# Mutating a nanobody against a Micromonosporaceae sigma factor

The target was a sigma factor from Micromonosporaceae, possibly a single domain of it.

Target sequence: MTDRYPAPPEGFADFVTARSAALLRSAWLLTGDAGRAEDLLQTVLAGAWRRWSTVVAAGHPEAYLRRALFTTYVSWWRRPVAGRVPGRHATGGHRTR

Starting nanobody (VHH), numbered sequentially along the chain: QVKLQQSGGGLVQPGGSLRLSCAASESIFVLSSMGWYRQAPGNQRELVATIGFFGYANYADSVKGRFTISRDNAKNTVYLQMNNLEPGDTAVYYCNLGVRGPGGDKYGYWGQGTQVTVSS

Structure prediction before any mutation:
Amino acid sequence: MTDRYPAPPEGFADFVTARSAALLRSAWLLTGDAGRAEDLLQTVLAGAWRRWSTVVAAGHPEAYLRRALFTTYVSWWRRPVAGRVPGRHATGGHRTR
Amino acid sequence: QVKLQQSGGGLVQPGGSLRLSCAASESIFVLSSMGWYRQAPGNQRELVATIGFFGYANYADSVKGRFTISRDNAKNTVYLQMNNLEPGDTAVYYCNLGVRGPGGDKYGYWGQGTQVTVSS
């Protein structure tokens, strides 16, 4: 039984290739680690794949992806990591868990 | 259907070098990771190296400093440069392609295997 992954949306692969260095740098600035930056970017791109035509029609796909990098990164940091103590400095307006 | 065609193995003396290649049958690399695994007789298949679409590479501790993975996205090909080979590197080497689909679905493909033999 052979699985074939679906074809990417029209224009998606070309856009990603053209913007990959800038997007990866944005991910690196968030994560501080090259492996985590690539994981973050690939996660965001897999999500954007599903709604690519809508993202492009809205007119600002790079801005959408940069926002998605940030929001996904924040979601990752809210998850417990073994031995990690939850944040201490956001008491006023502290984000919920 | 994605097919992976491997080449570049063979017999080499200790201290020698080999370069493995693995070409994918179609352009598939946007959300992908490629890599090399190896399996010696009687052992489980073990990771040697991986490289993501954006170029981040990981290596097994046993090959760090001696092996280099690279990819040429224009040619849909991954390479493993193996330097300073040791008898313990003797194994069948398998190319792997991992692809993320929409929503994070995962698809995996394997090459046919290439024998690497390091002997005195």

All structures and binding effects described here were predicted by computation, and none was measured at the bench.

## G to Y at position 103

The first candidate, G to Y at position 103 in CDR3, gave a predicted gain. The glycine had made a backbone-to-backbone hydrogen bond with target A46. The tyrosine gave that up and lay against target R50, while binder G55 picked up a backbone hydrogen bond to target E38. An aromatic ring is a good partner for the long arginine side chain, which may account for the gain. This became the working design.

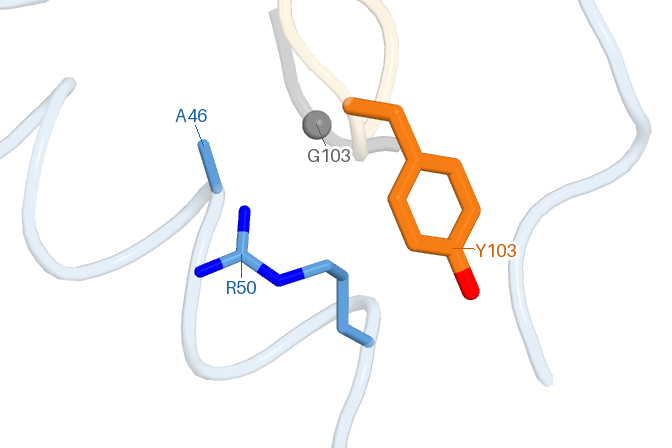
G to Y at position 103 near target A46 and R50, with the old side chain gray, the new one orange and target residues blue. Only one of the repeated predictions is pictured each time, with dashes for its possible hydrogen bonds; the discussion ignores those that don't recur across predictions.

## F to R at position 54, K to R at position 106

Computed binding fell sharply with F to R at position 54 in CDR2 and K to R at position 106 in CDR3. The model could not place this candidate reliably. F54 had nestled among target V16, S20, L24, E38, L41, Q42 and L45, whereas K106 had no stable contact. A charge in that largely nonpolar pocket was the likelier culprit, although the mutations were not separated.

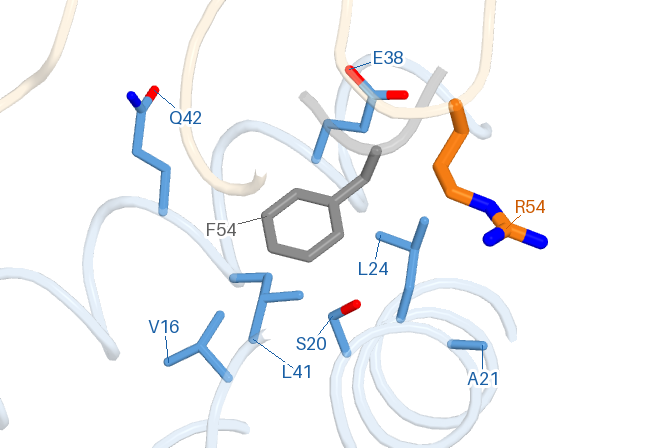
F to R at position 54, with target V16, S20, L24, E38 and L41.

## L to V at position 31, F to L at position 53, Y to K at position 56

Combining L to V at position 31, F to L at position 53 and Y to K at position 56 was strongly disfavored by the calculation. No dependable complex emerged. In CDR1, L31 had rested against target Q42, L45, A46 and W49. In CDR2, F53 and Y56 had made backbone hydrogen bonds to target E38, with the tyrosine also covering A34 and G35. Shortening the leucine and removing two rings may have cost too much nonpolar contact.

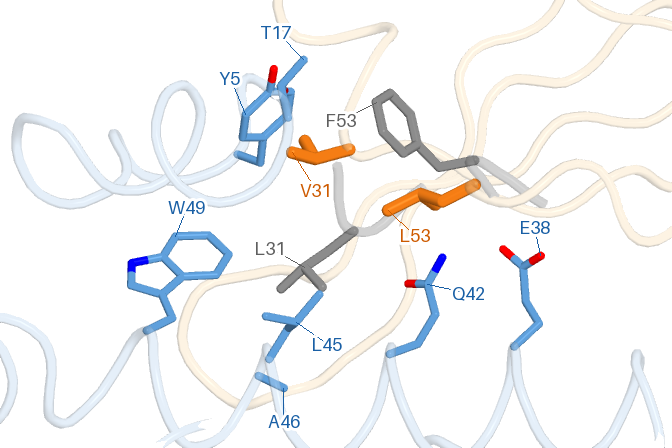
L to V at position 31 and F to L at position 53, overlaid on the earlier pose near target E38, Q42, L45 and W49.

## V to N at position 99, G to V at position 101, P to W at position 102

A large predicted loss followed V to N at position 99, G to V at position 101 and P to W at position 102, all in CDR3. V99 had touched target Y5, G101 had grazed A46 and W49, and P102 had sat against W49 with a backbone hydrogen bond to R50. The new binding mode was uncertain. Glycine and proline both shape a backbone, so replacing them together may have distorted the loop.

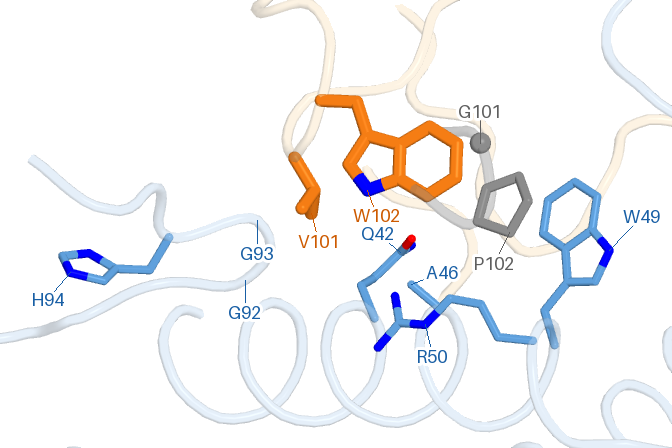
G to V at position 101 and P to W at position 102, superimposed on the earlier pose beside target A46, W49 and R50.

## D to M at position 105

The candidate with D to M at position 105 in CDR3 ranked worse. The aspartate had only brushed target P6, and the methionine found no lasting partner. Further off, binder F29 lost its contacts with target Y5, P8 and F12, suggesting an indirect effect on how the loops sat.

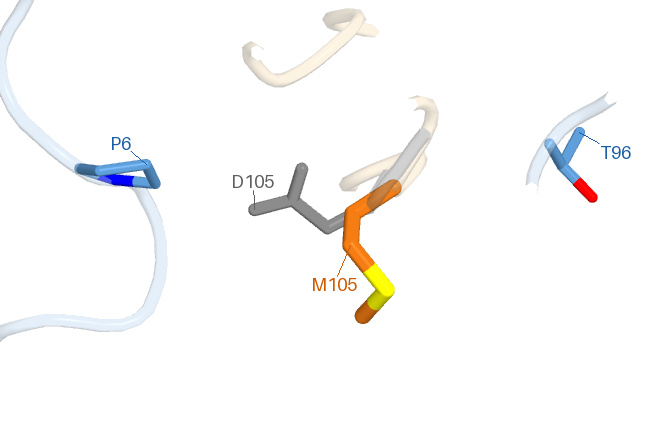
D to M at position 105, with target P6 and T96.

## F to S at position 29, Y to S at position 56

Computed binding went up with F to S at position 29 in CDR1 and Y to S at position 56 in CDR2. F29 had spread across target Y5, P8, F12, A13 and W49; the serine touched only Y5 and made a backbone hydrogen bond to it. S56 kept the tyrosine's interactions with target E38 and traded surface contact with A34 and G35 for a hydrogen bond to the G35 backbone. Small polar residues may have let both loops settle more comfortably. Both serines entered the working design.

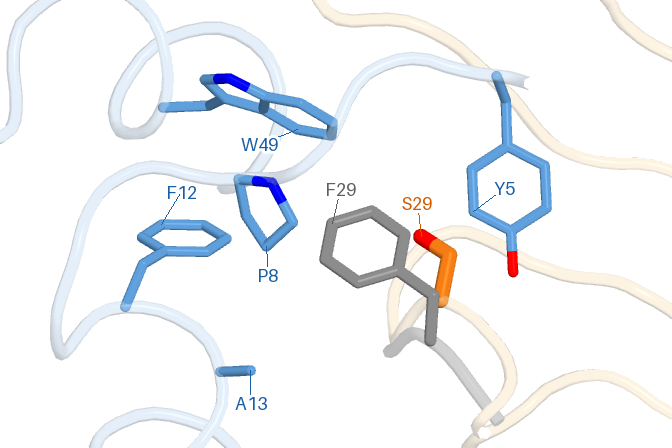
F to S at position 29, with target Y5, P8, F12, A13 and W49.

## L to S at position 31, F to T at position 54, V to I at position 99

With L to S at position 31, F to T at position 54 and V to I at position 99, the nanobody was far less likely to bind, by the model. Its placement became unreliable. The change beside target Y5 was conservative, but the other two put small hydroxyl-bearing residues where L31 and F54 had covered the nonpolar surface around target L41, L45 and W49. That probably removed much of the interface's core.

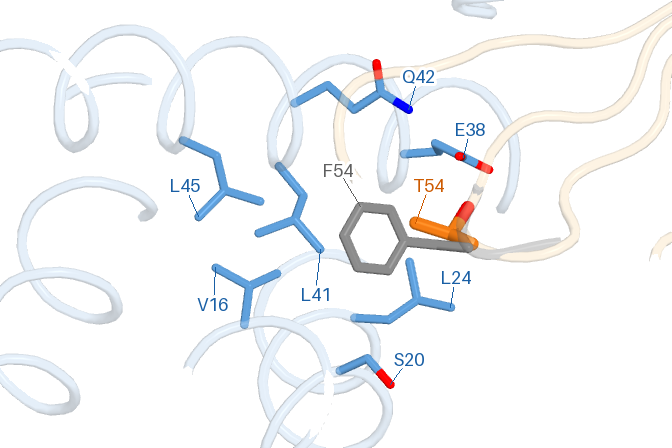
F to T at position 54, laid over the earlier pose among target V16, L24, L41 and L45.

## S to Y at position 56

Reverting S to Y at position 56 lowered computed binding. The ring again covered target A34 and G35, and the contacts with E38 persisted, but the hydrogen bond to the G35 backbone disappeared. This isolated one of the two serines and suggested that a short polar contact was worth more here than extra surface.

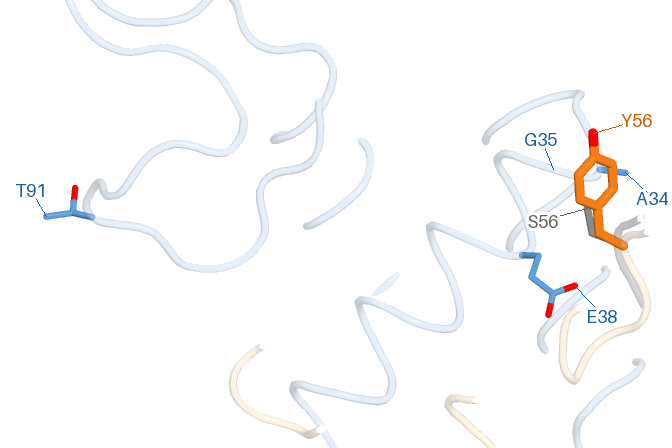
S to Y at position 56, with target A34, G35 and E38.

## T to D at position 50, F to L at position 54, Y to D at position 109

The candidate carrying T to D at position 50, F to L at position 54 and Y to D at position 109 ranked far worse. It had no trustworthy docked arrangement. In CDR2, T50 had made no stable contact, and a leucine would fill less of the F54 pocket. In CDR3, Y109 had lain against target D3 and Y5 and hydrogen-bonded to their backbones, so an aspartate might both lose those contacts and repel D3. The blame could not be apportioned.

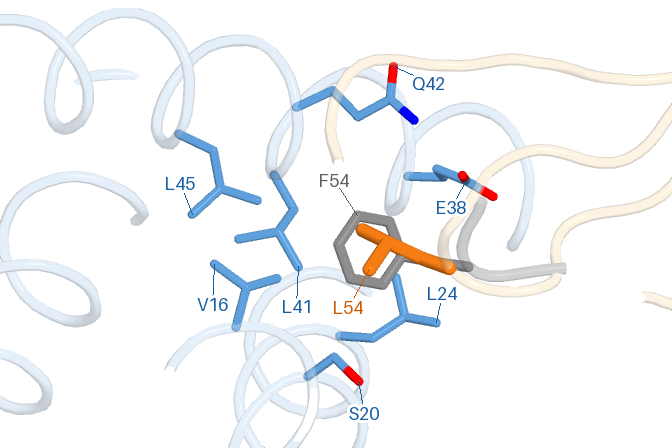
F to L at position 54, with target V16, L24, L41 and L45.

## D to L at position 105

D to L at position 105 produced a predicted loss. Like the methionine, the leucine gave up the faint touch on target P6 and engaged nothing steadily, and binder L31 lost contact with target Q42. This apparently exposed position may prefer a polar residue, though the contacts alone did not explain it.

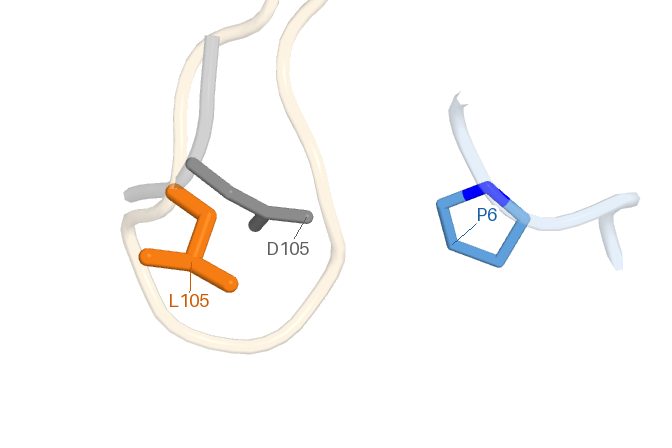
D to L at position 105, beside target P6.

## L to I at position 31

The calculation disfavored L to I at position 31. Isoleucine still met target L45, A46 and W49 but no longer reached Q42. Since the two residues have the same size and similar hydrophobicity, the position of the branch probably mattered.

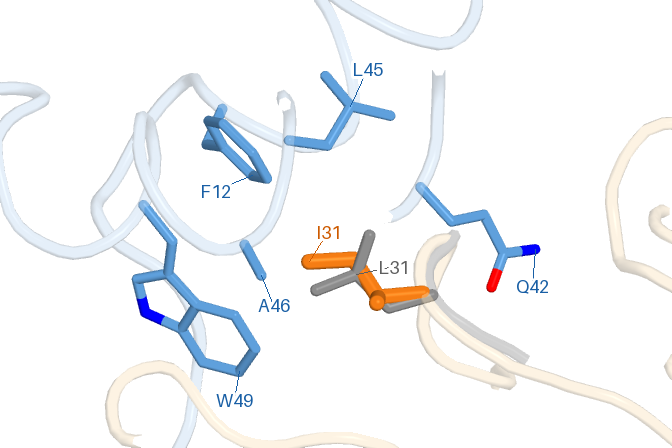
L to I at position 31, with target Q42, L45, A46 and W49.

## R to L at position 100

Computed binding went down with R to L at position 100 in CDR3. The arginine had formed a salt bridge with target D39 and a hydrogen bond to T43 while leaning on Q42. Leucine kept the Q42 contact and gained a backbone hydrogen bond to target Y5, but binder Y109 lost its bond to the Y5 backbone. The arginine's charged tip, which leucine cannot imitate, was probably the main thing missing.

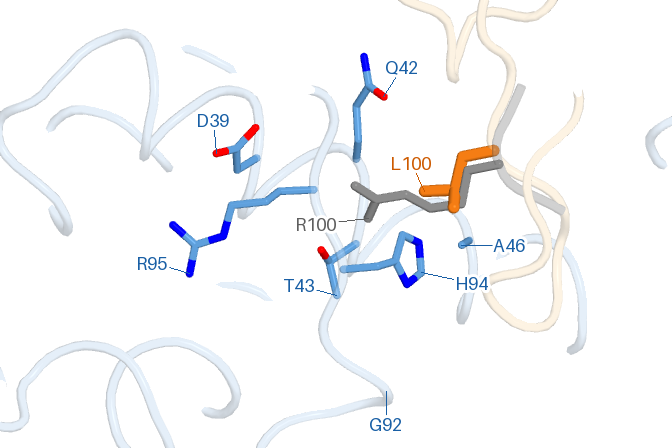
R to L at position 100, with target D39, Q42 and T43.

## S to M at position 29, N to H at position 58, V to Y at position 99

Together, S to M at position 29, N to H at position 58 and V to Y at position 99 gave a large predicted loss. M29 kept the serine's interactions with target Y5 and added P6 and W49, and Y99 reached P6 as well as Y5. Position 58 in CDR2 merely skimmed the target's tail before and after. Although binder V30 gained target F12, binder E26 lost its salt bridge with target R4, and binder Y107 came away from R4 and Y5. The bulkier residues may have crowded the target's N-terminal loop.

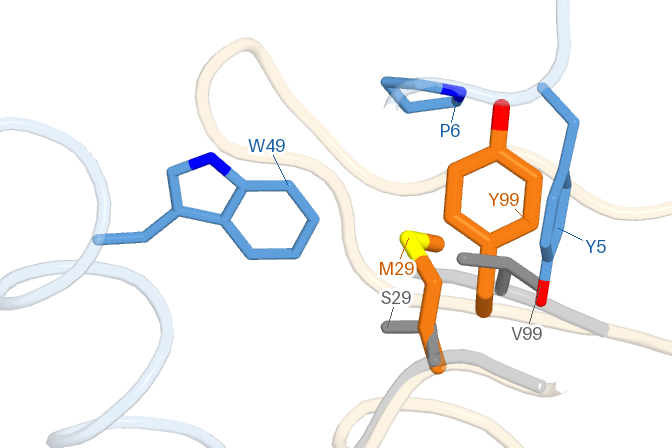
S to M at position 29 and V to Y at position 99, with target Y5, P6 and W49.

## F to W at position 54

F to W at position 54 made the nanobody less likely to bind, by the model. Tryptophan retained most of the pocket contacts and hydrogen-bonded to target S20, and binder V30 gained a backbone hydrogen bond to target Q42. The contact with target V16 was lost, however, so the larger ring probably fitted less well.

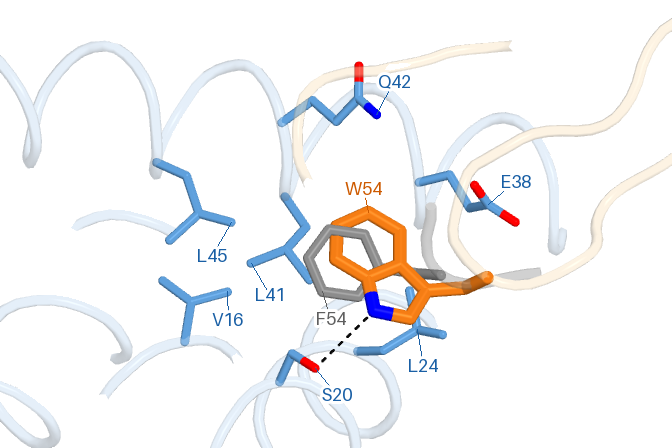
F to W at position 54, with target V16, S20, L24 and L45.

## F to D at position 54

On its own, F to D at position 54 was heavily disfavored by the calculation. The model no longer settled on a convincing complex. Aspartate would leave target V16, L24, L41 and L45 uncovered and bring a negative charge close to E38. One substitution at this position was thus enough to undo the predicted interface.

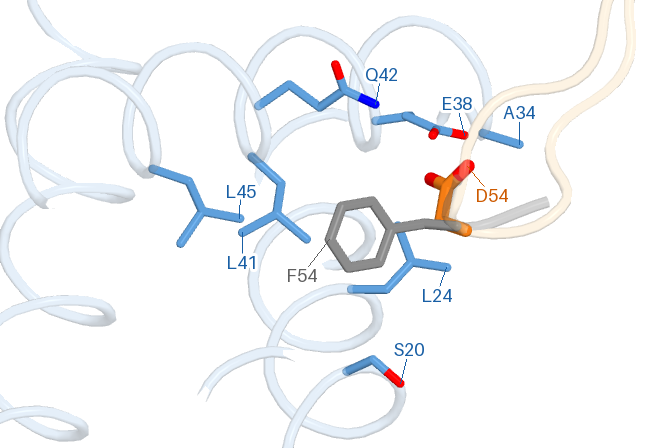
F to D at position 54, overlaid on the earlier pose with target L24, E38, L41 and L45.

## S to T at position 33, G to N at position 98, V to L at position 99

A predicted gain came with S to T at position 33 in CDR1, plus G to N at position 98 and V to L at position 99 in CDR3. T33 just reached target Q42, which the serine had not, position 98 stayed out of steady contact, and L99 lay against target Y5 as the valine had.

The bonding around Y5 shifted. Binder S27 and S29 lost their backbone hydrogen bonds to it, while S29 made a different hydrogen bond and binder R100 gained one through its backbone. The salt bridge from binder E26 to target R4 also went. A better-seated Y5 was a plausible explanation, but no single mutation could be credited. All three joined the working design.

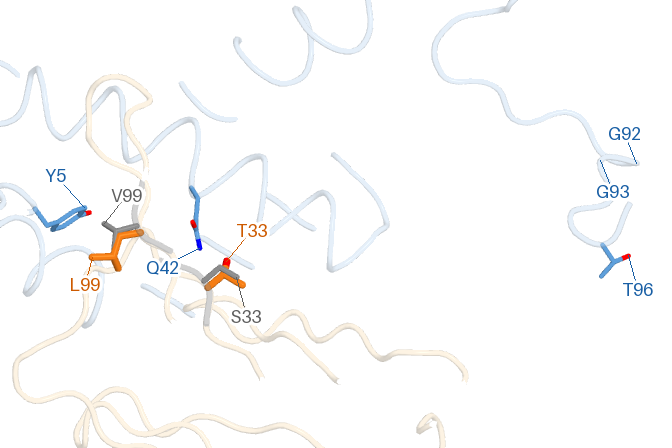
V to L at position 99 and S to T at position 33, with target Y5 and Q42.

## T to P at position 33, F to W at position 53

Computed binding dropped steeply with T to P at position 33 and F to W at position 53. The candidate's orientation on the target was left in doubt. T33 had lightly touched target Q42, and F53 had bonded to target E38 through its backbone. Proline may have bent CDR1, or tryptophan may have displaced the neighboring F54.

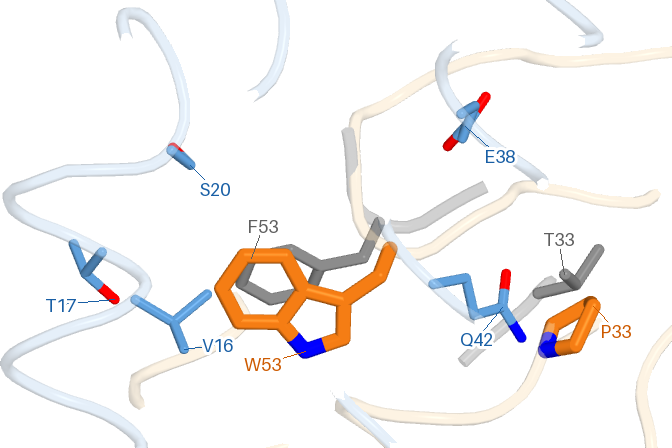
T to P at position 33 and F to W at position 53, superimposed on the earlier pose near target E38 and Q42.

## G to E at position 52, F to Y at position 53

G to E at position 52 with F to Y at position 53, both in CDR2, ranked far worse. Where the glycine had scarcely met target E38, the glutamate pressed a like charge against it. Y53 kept the backbone hydrogen bond to E38. Binder V30 gained a backbone bond to target Q42, but binder S32 lost one, and binder L31 and S56 lost contact with target L45 and E38, respectively. Repulsion was the most likely cause, although the tyrosine was not tested alone.

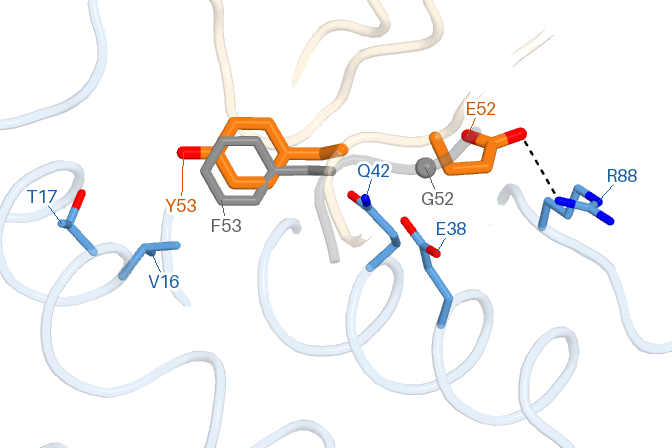
G to E at position 52 and F to Y at position 53, with target E38 and Q42.

## What this target wants from a binder

The best design overall carried S29, T33, S56, N98, L99 and Y103 in place of the starting residues. It ranked far better than the start, and its interface was predicted with confidence.

Final sequence: QVKLQQSGGGLVQPGGSLRLSCAASESISVLSTMGWYRQAPGNQRELVATIGFFGSANYADSVKGRFTISRDNAKNTVYLQMNNLEPGDTAVYYCNLNLRGPYGDKYGYWGQGTQVTVSS

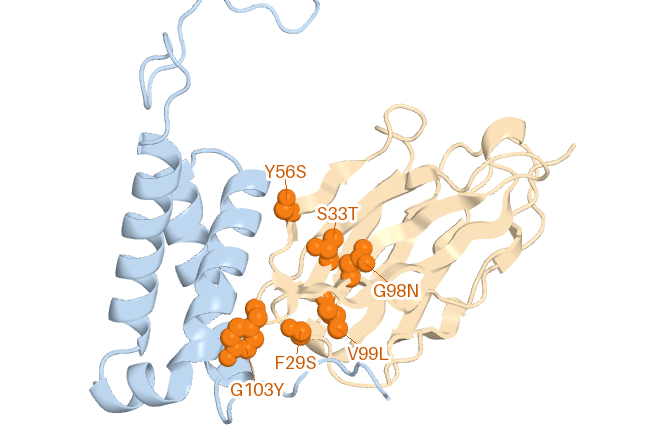
The final complex, with the target pale blue, the binder pale orange and the side chains that differ from the start as orange spheres.

The predictions favored a closely fitted hydrophobic core. Phenylalanine at binder position 54 filled the pocket lined by target V16, L24, L41 and L45, and leucine at position 31 spanned target Q42, L45, A46 and W49. Even tryptophan and isoleucine, respectively, were disfavored there.

Around that core, they favored specific polar partners. The backbone of binder residues 53 to 56 bonded to target E38, with serine preferred to tyrosine at 56, and arginine at 100 engaged target D39 and T43. Tyrosine at 103 suited target R50, next to binder P102 on target W49. Target Y5 was held by binder S29, L99 and Y107, though those residues were never tested singly.

The calculations argued against acidic side chains near target E38, charged or small polar residues at binder position 54, and hydrophobic replacements for binder D105. With less certainty, since the mutations came in groups, they also disfavored added bulk around target Y5 and the replacement of binder G101 and P102.